Client: The surface in question belongs to a GNAT family N-acetyltransferase from Maribacter. The binder, a 69-residue minibinder, covers a greasy patch fringed with charges: one of its strands runs along an exposed target strand, and its helices lie across the neighbouring surface.
The target sequence is: MWPDFPMDFVKLKNDSDGKHFGIFTNEKIVSCISVFIAGDSAQFRKLATQPEYQRKGYAALLIKHVIHICFQMQVKRIWCNARIDKTHFYENFGMTKTNEFFTKADLEFVVMERIL
The starting binder is: SINPYRPTLIEYTAKQVEELAIKVGSPELMKAAAMLRDDEHNTNDPDSPFAKELLRLGTLFLREWLKQQ

Structure prediction before any mutation:
């Protein structure tokens, strides 16, 4: 079982054309994600974690937070463009592969989604 | 307020980054705002130069934002 992290939340004032989240510790952003909501659908992108902070649950925490926000905003579908070799990771959050596959920058991707 | 000794989840917008960039005259923070708005990097690739730069610039944003408090 994953141990709980002690975690503070700070929302900076003024919303605009997307929601961006970072985890700040040791005076740096160690993990981040962006979400763009359009209608009843939301896409998350730009998920990144500093190498020395990987496999510590930060990416999972960010995805779970995005899902929570989307539930609160009554979003019906969350989706992302996932590398083919990372689909297992996203399945842990109730996401499933669609039939939309593509190649970009010599890497293979699939659209993954969760219906809320 | 932000406690620098504990992990903190920060929510922000590209507009907030841009406003701070203008206030302090930072070209790098203007770049950060543009990268947050970018539609061409629409995939999740944690190993990309875009991802690494986004993390670096996010750190610059938060550090500058904290100086202004």
């Amino acid at each position: 079982m994953w141990p709980d992290f002690p975690m503070d939340f700070v929302k900076l004032k003024n919303d605009s054309d997307g929601k961006h989240f970072g985890i700040f510790t040791n005076e740096k952003i160690v993990s981040c994600i962006s979400v763009f909501i359009a209608g009843d659908s939301a896409q998350f992108r730009k998920l990144a974690t500093q190498p020395e902070y990987q496999r510590k649950g930060y990416a999972a925490l960010l995805i779970k937070h995005v899902i929570h926000i989307c539930f609160q905003m009554q979003v019906k579908r969350i989706w992302c463009n996932a590398r083919i070799d990372k689909t297992h990771f996203y399945e842990n959050f109730g996401m499933t592969k669609t039939n939309e596959f593509f190649t970009k920058a010599d890497l293979e991707f699939v659209v993954m989604e969760r219906i809320l | 307020s932000i406690n620098p000794y504990r992990p903190t989840l920060i929510e922000y917008t590209a507009k907030q980054v841009e406003e701070l960039a203008i206030k302090v005259g930072s070209p790098e923070l203007m770049k950060a705002a543009a990268m947050l708005r970018d539609d061409e990097h629409n995939t999740n690739d944690p190993d990309s130069p875009f991802a690494k730069e986004l993390l670096r610039l996010g750190t610059l944003f938060l550090r500058e934002w904290l100086k202004q408090q």

Consultant: On the target, F24 and I29 are at the heart of the greasy patch. D8 and D17 bring negative charge, while K19, K46, R83 and K104 bring positive charge. Nobody has measured binding here: the structures and the effects I describe all come from a structure prediction model.

Client: Take R37K, E40F and P46L together. R37, on the binder's second helix, forms a salt bridge with target D17. Loop residue E40 bonds to K104 through its backbone, and P46 only grazes L47 and R83. What does this mutant do to binding?

Consultant: It is predicted to leave binding about unchanged, so the start remains the running best. K37 loses the D17 bridge and rests on S16. F40 keeps its backbone bond and adds contact with K104, while L46 covers L47 and A48. D47 also loses its salt bridge with R83, so gains and losses may roughly cancel.

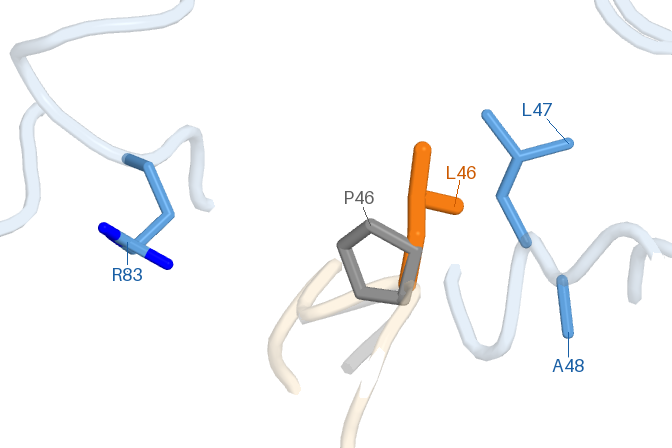
Close-up of P46L, with target residues L47, A48 and R83. Dashes in these pictures mark polar contacts in a single prediction; some don't hold up in repeat predictions, and the text doesn't count them.

Client: Next, E19D, L36R and L66S. E19 has no steady contact. L36 lies against target H20, with a backbone bond to K46, and L66, on the third helix, covers F24. Can this mutant out-bind the running best?

Consultant: No, it is predicted to fall short. D19 still touches nothing. R36 reaches H20, C32 and S34 but loses the backbone bond to K46, and S66 loses F24. A small polar serine covers a phenylalanine poorly, which may contribute, though the three mutations can't be separated.

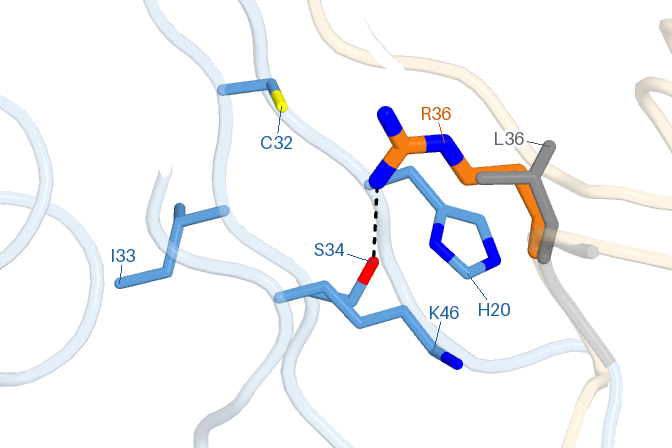
Close-up of L36R, with target residues H20, C32, S34 and K46.

Client: Now E11M, L36Y and R37L. E11, on the binder's strand, pairs with the backbone of V10 and L12, touches F9, K11 and F21, and forms a salt bridge with K19. L36 and R37 are as before. Does this damage binding?

Consultant: Not according to the model; binding holds about steady, and the running best stays put. M11 gives up the K19 bridge and the backbone pairing but still covers F9, K19 and F21. Y36 keeps L36's contacts, while L37 loses D17. Methionine's greasy contacts may make up for some of the lost charge pairing.

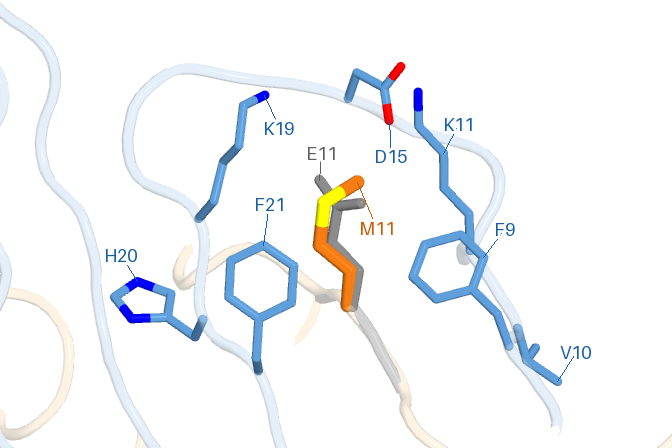
Close-up of E11M, with target residues F9, K19 and F21.

Client: Consider A14Y, Q16V and N44Y. A14, at the start of the first helix, only brushes D17 and H20. Q16 touches L12 and K13 and bonds to K13's backbone. Loop residue N44 bonds to the backbone of K46, L47 and N81 and touches R45. Is the mutant worse than the running best?

Consultant: No, the two are predicted to be comparable, so nothing is carried forward. Y14 still makes only light contact. V16 loses its hydrogen bond but touches L12, K13 and N14. Y44 trades its hydrogen bonds for contact with L47, A59 and F89, and that aromatic contact may offset the loss.

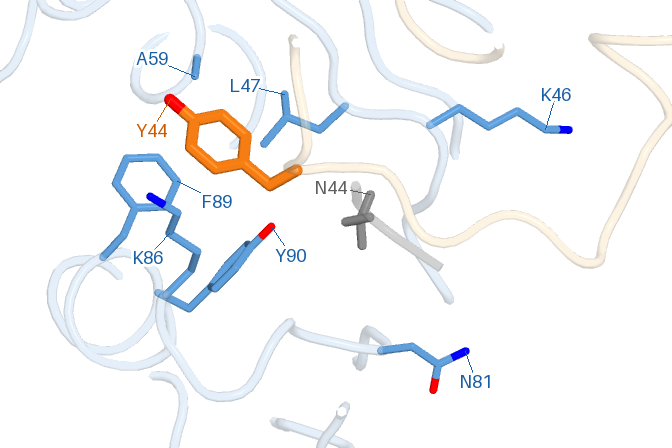
Close-up of N44Y, with target residues L47, A59, N81 and F89.

Client: What about R6M, P7V and N44T? R6 forms a salt bridge with D8. P7 touches M7 and T25 and pairs with D8's backbone. N44 is the same residue as in the last mutant. Tell me plainly: help or harm?

Consultant: Neither, really, by the prediction, and the running best is unchanged. M6 swaps the salt bridge for a backbone bond to T25, and V7 moves onto I23 and Y58. T44 keeps its pairing with N81 and adds Y90, F44 and L47. Threonine can still hydrogen-bond, which may be why this loop tolerates it.

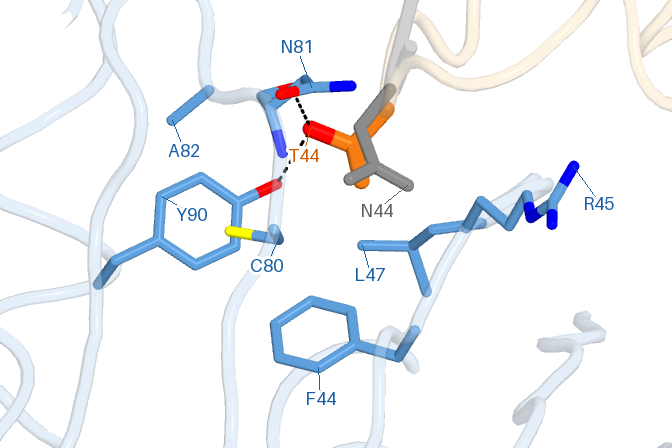
Close-up of N44T, with target residues F44, L47, N81 and Y90.

Client: Then T8D, L55E and L62M. T8, on the strand, touches D8 and V10 and pairs with F24's backbone. L55, on the third helix, sits among I29, S31, C32, A48, T49 and Q50. L62 covers F24 and I29. What happens to binding?

Consultant: The mutant is predicted to impair it severely. The model no longer settles on a reliable complex, so there are no new contacts to read. T8D puts a negative charge near D8, and L55E puts one in a largely greasy site; either could be to blame, but the mutant doesn't say which.

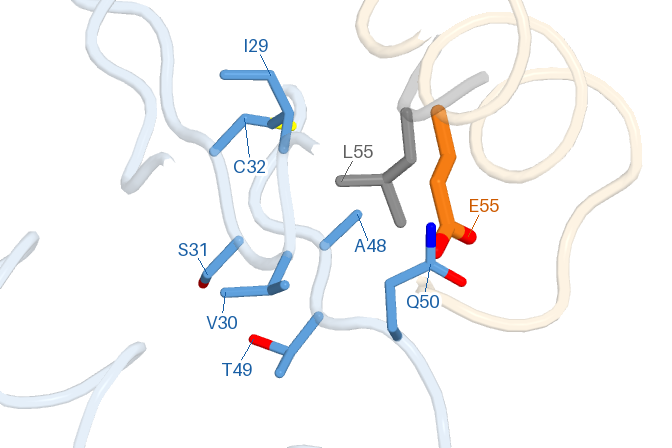
Close-up of L55E laid onto the earlier design's pose, with target residues I29, S31, C32, A48, T49 and Q50.

Client: Try N3Q, H41A and L54S. N3 has no steady contact, H41 grazes R45, K46 and K104, and L54, on the third helix, covers C32 and K46. Can this mutant beat the running best?

Consultant: It isn't expected to; it ranks worse. Q3 stays idle, A41 grazes only R45 and K46, and S54 has just a light touch on C32 and K46. The backbone bonds from L36 and D38 to K46 also disappear. The contacts don't show which mutation matters most.

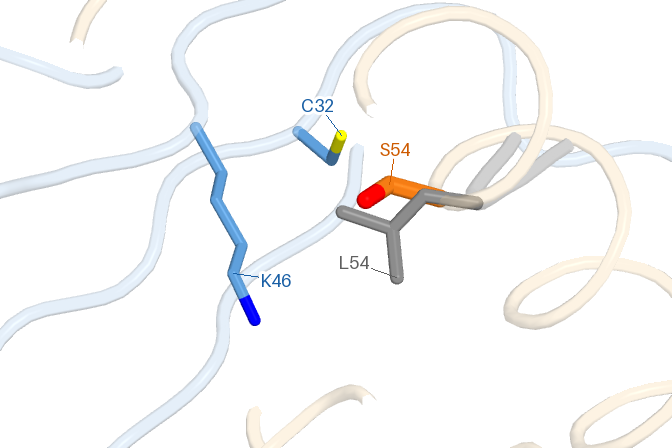
Close-up of L54S, with target residues C32 and K46.

Client: Now T8F, N42D and N44D. T8 and N44 are still as in the start. N42, in the same loop as N44, bonds to N81 through its backbone and to K104 through its side chain. Does this set damage binding?

Consultant: The model says it doesn't; binding is about stable, and the start is still the running best. F8 keeps the backbone pairing and covers F24. D42 bonds to N81 but makes no salt bridge with K104, and D44 merely grazes L47. The added aromatic contact at F24 may balance the thinner loop contacts.

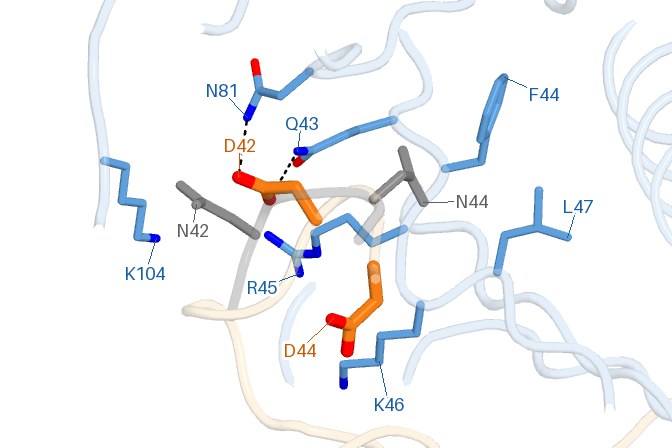
Close-up of N44D and N42D, with target residues R45, K46, L47, N81 and K104.

Client: Next come L9M, K15S and N42D. L9, mid-strand, touches M7, F9, F21 and H65 and pairs with the backbone of D8 and V10. K15 has no steady contact, and N42 is as just described. Is this mutant worse than the running best?

Consultant: No, it's predicted to be better, so all three mutations carry forward into a new running best. M9 reaches F21, I23, L61, L62 and H65. S15 bonds to D17 through both backbone and side chain. D42 now forms a salt bridge with K104, an attraction of opposite charges that may help, though the credit belongs to the set.

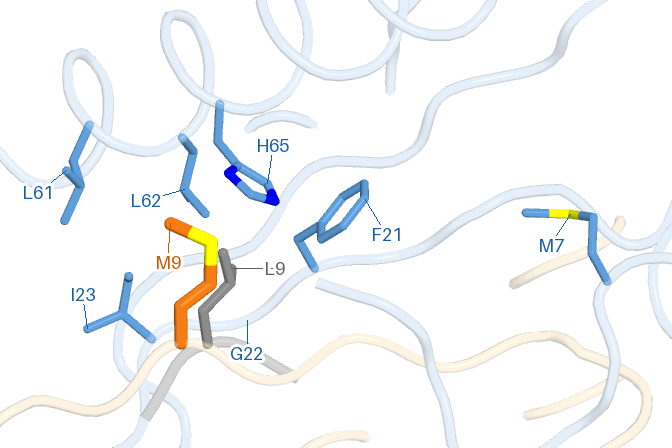
Close-up of L9M, with target residues F21, I23, L61, L62 and H65.

Client: On that background, take Y12E, R63L and L66G. Y12, on the strand, pairs with H20's backbone and rests on its side chain. R63 bonds to E27's backbone, and L66 lightly touches F24. Does this help or harm?

Consultant: It harms, and by a wide margin in the prediction. The model finds no dependable placement for this mutant, so its contacts can't be read. Y12E replaces an aromatic ring with a charge, and L66G removes a whole greasy side chain. Either may contribute, but neither is isolated.

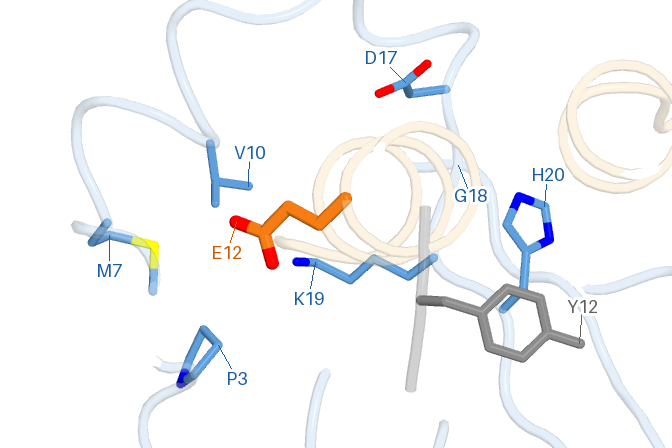
Close-up of Y12E laid onto the earlier design's pose, with target residues D17, K19 and H20.

Client: How about A14K, R37D and E40Q? A14 touches D17 and pairs with its backbone, R37 has its salt bridge with D17, and E40 has its backbone bond to K104. What is the effect on binding?

Consultant: The mutant is predicted to impair binding, so the running best stands. K14 only brushes H20, and Q40 keeps the backbone bond. D37 finds hydrogen bonds to G18 and H20 and touches F36, but it sits close to D17. Two negative charges repel, which is a likely part of the problem.

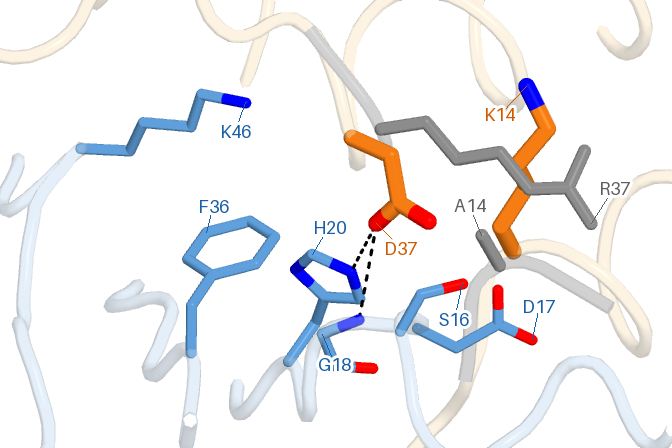
Close-up of R37D and A14K, with target residues D17, G18, H20 and F36.

Client: Then I10S, T43D and A51W. I10, on the strand, pairs with G22's backbone and covers G22 and I29. T43, in the loop, touches N81, F102 and F109. A51 only skims A48. Can this one out-bind the running best?

Consultant: No, it falls far short in the prediction. S10 keeps the backbone pairing but loses the contact with G22 and I29. D43 is left with faint contact to R83 and L107, while W51 gains A48. Polar side chains have replaced useful contacts at two positions, which may outweigh the tryptophan's gain.

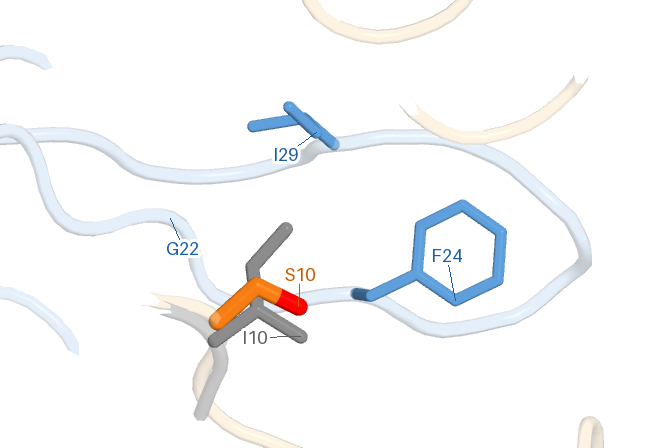
Close-up of I10S, with target residues G22, F24 and I29.

Client: Let me ask about P4R, L36V and F50I. P4, near the binder's start, brushes F24. L36 lies on H20 with its backbone bond to K46, and F50, on the third helix, covers K46. Does this mutant damage binding?

Consultant: It does, and the predicted loss is large. Yet R4 looks busy: it forms a salt bridge with E27, pairs with N26's backbone and touches F24. V36 keeps both of L36's contacts, while I50 loses K46. These contacts don't explain so large a drop.

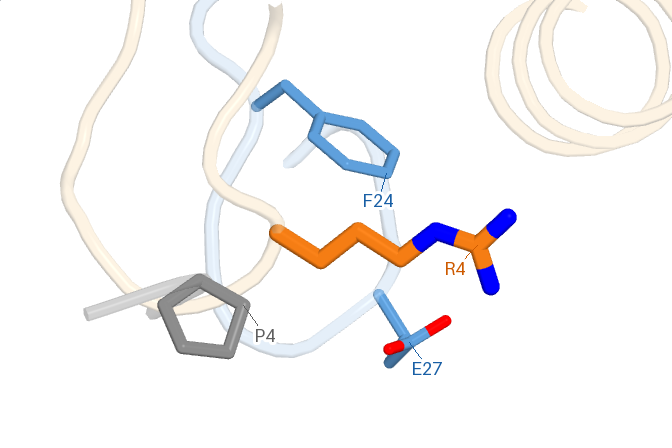
Close-up of P4R, with the old binder laid onto the new pose and target residues F24 and E27.

Client: Next, L54E, G58A and L62M, all on the third helix. L54 covers K46, G58 just reaches I29, and L62 covers F24. Is the mutant worse than the running best?

Consultant: No, it's predicted to be better, and these three mutations join the earlier three in the running best. E54 has only slight contact with K46. A58 now rests on I29, and M62 covers both F24 and I29. The extra greasy cover over I29 may be what helps, though the mutations aren't separated.

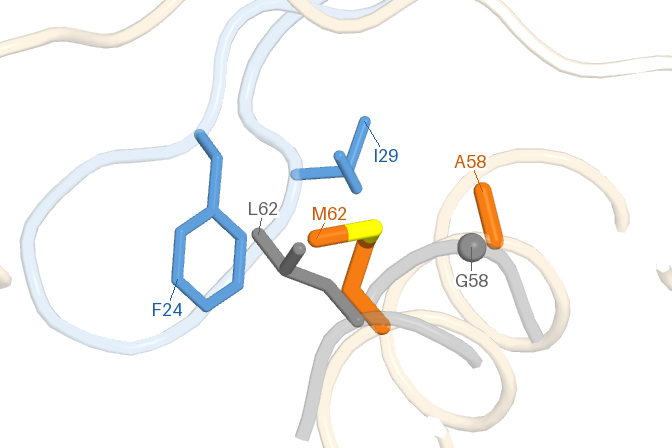
Close-up of L62M and G58A, with target residues F24 and I29.

Client: Now E19D, E54L and L66H. E19 grazes N14, E54 has that slight contact with K46, and L66 covers F24. Plainly, does this help or harm?

Consultant: Neither, really; the model has it level with the running best, which keeps E54. D19 touches nothing. L54 regains C32 and K46, and H66 still covers F24, perhaps because its aromatic ring suits that phenylalanine. Some strand contacts with D8 are lost.

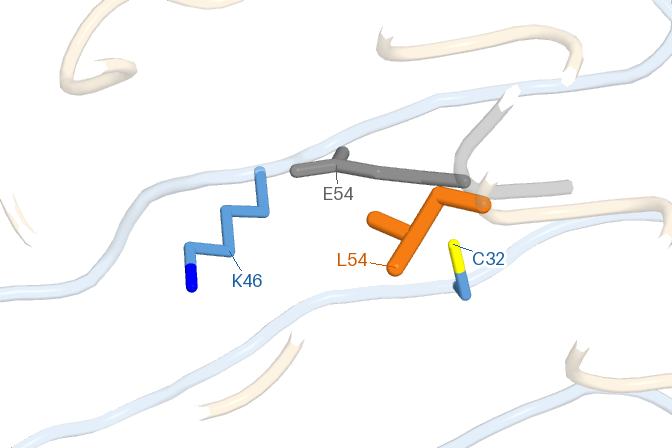
Close-up of E54L, with target residues C32 and K46.

Client: Consider E11K, Y12Q and D42E. E11 pairs with V10 and L12, touches K11 and F21, and bridges to K19, though D15 is close by. Y12 has its H20 contacts. D42 bridges to K104, bonds to Q43 and N81, and touches R45. What does the mutant do?

Consultant: It is predicted to impair binding badly. K11 touches K19 and F21 but loses the salt bridge and the pairing with V10 and L12. Q12 keeps only the backbone bond to H20. E42 bridges to R45 instead of K104. Setting one lysine against another is unfavourable and may be part of the cause.

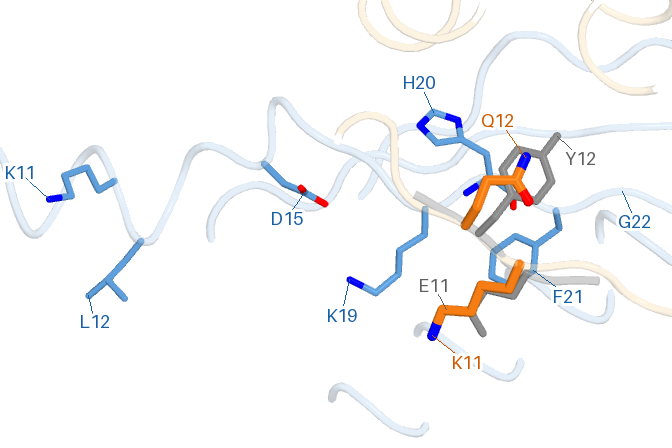
Close-up of E11K and Y12Q, with target residues K19, H20 and F21.

Client: And E11W, A14E and L36V? E11 is as just described, A14 touches D17, and L36 lies on H20. Can this mutant out-bind the running best?

Consultant: No, it is predicted to fall far short. W11 touches P6 and F21 but loses the K19 bridge and its backbone pairing. V36 stays on H20. E14 bonds to G18 and H20, yet sits beside D17, where like charges repel; that may contribute.

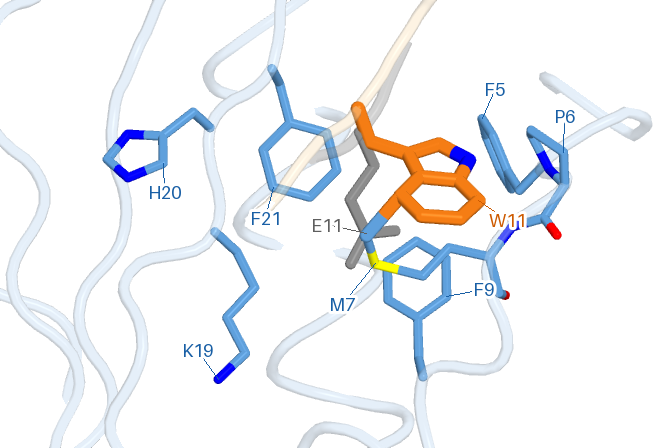
Close-up of E11W, with target residues P6, K19 and F21.

Client: So where does that leave the design?

Consultant: The overall best carries L9M, K15S, N42D, L54E, G58A and L62M, and it is predicted to bind far better than the start.
The final binder is: SINPYRPTMIEYTASQVEELAIKVGSPELMKAAAMLRDDEHDTNDPDSPFAKEELRLATLFMREWLKQQ

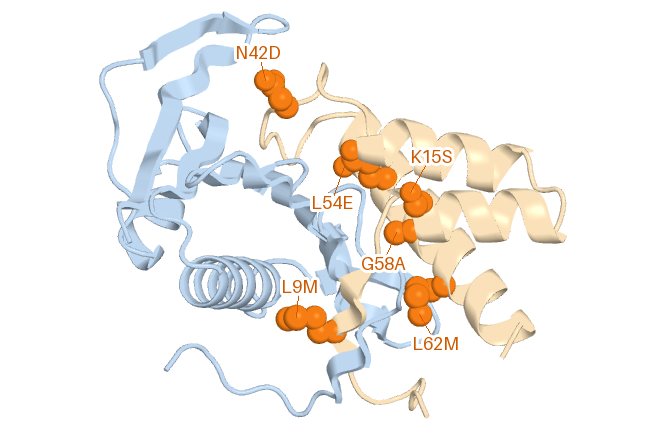
The whole final complex, with the target in pale blue, the binder in pale orange and the side chains that differ from the start as orange spheres.

Client: What does this target want from a binder?

Consultant: The predictions favor greasy side chains over F24 and I29: I10, L55, A58, M62 and L66 supply them in the final design. Position 66 seems to accept histidine, but serine and glycine appear only in losing mutants. Avoid polar or charged replacements at 10 and 55, remembering that each was tried only in company.

Along the strand, residues 8 to 12 pair with the target's backbone. Methionine at 9 belongs to an improved set. Position 8 tolerates phenylalanine, while aspartate there came with a collapse. Position 11 accepts glutamate or methionine, but lysine and tryptophan came with large losses. At 12, keep the tyrosine on H20; glutamate and glutamine both fared badly in their sets.

Near D17, avoid acids at 14 and 37. Arginine suits 37, though lysine and leucine held level, so the salt bridge looks helpful rather than essential. At 42, aspartate can pair with K104, but it helped in one set and merely tied in another. D45 and D47 face R83 and were never varied. Position 44 is forgiving.

Two positions stay unsettled. At 36, leucine and tyrosine look safe, while valine sat in two poor mutants despite keeping its contact with H20. At 54, leucine and glutamate rank alike, and serine came with a loss. Both are worth testing one mutation at a time.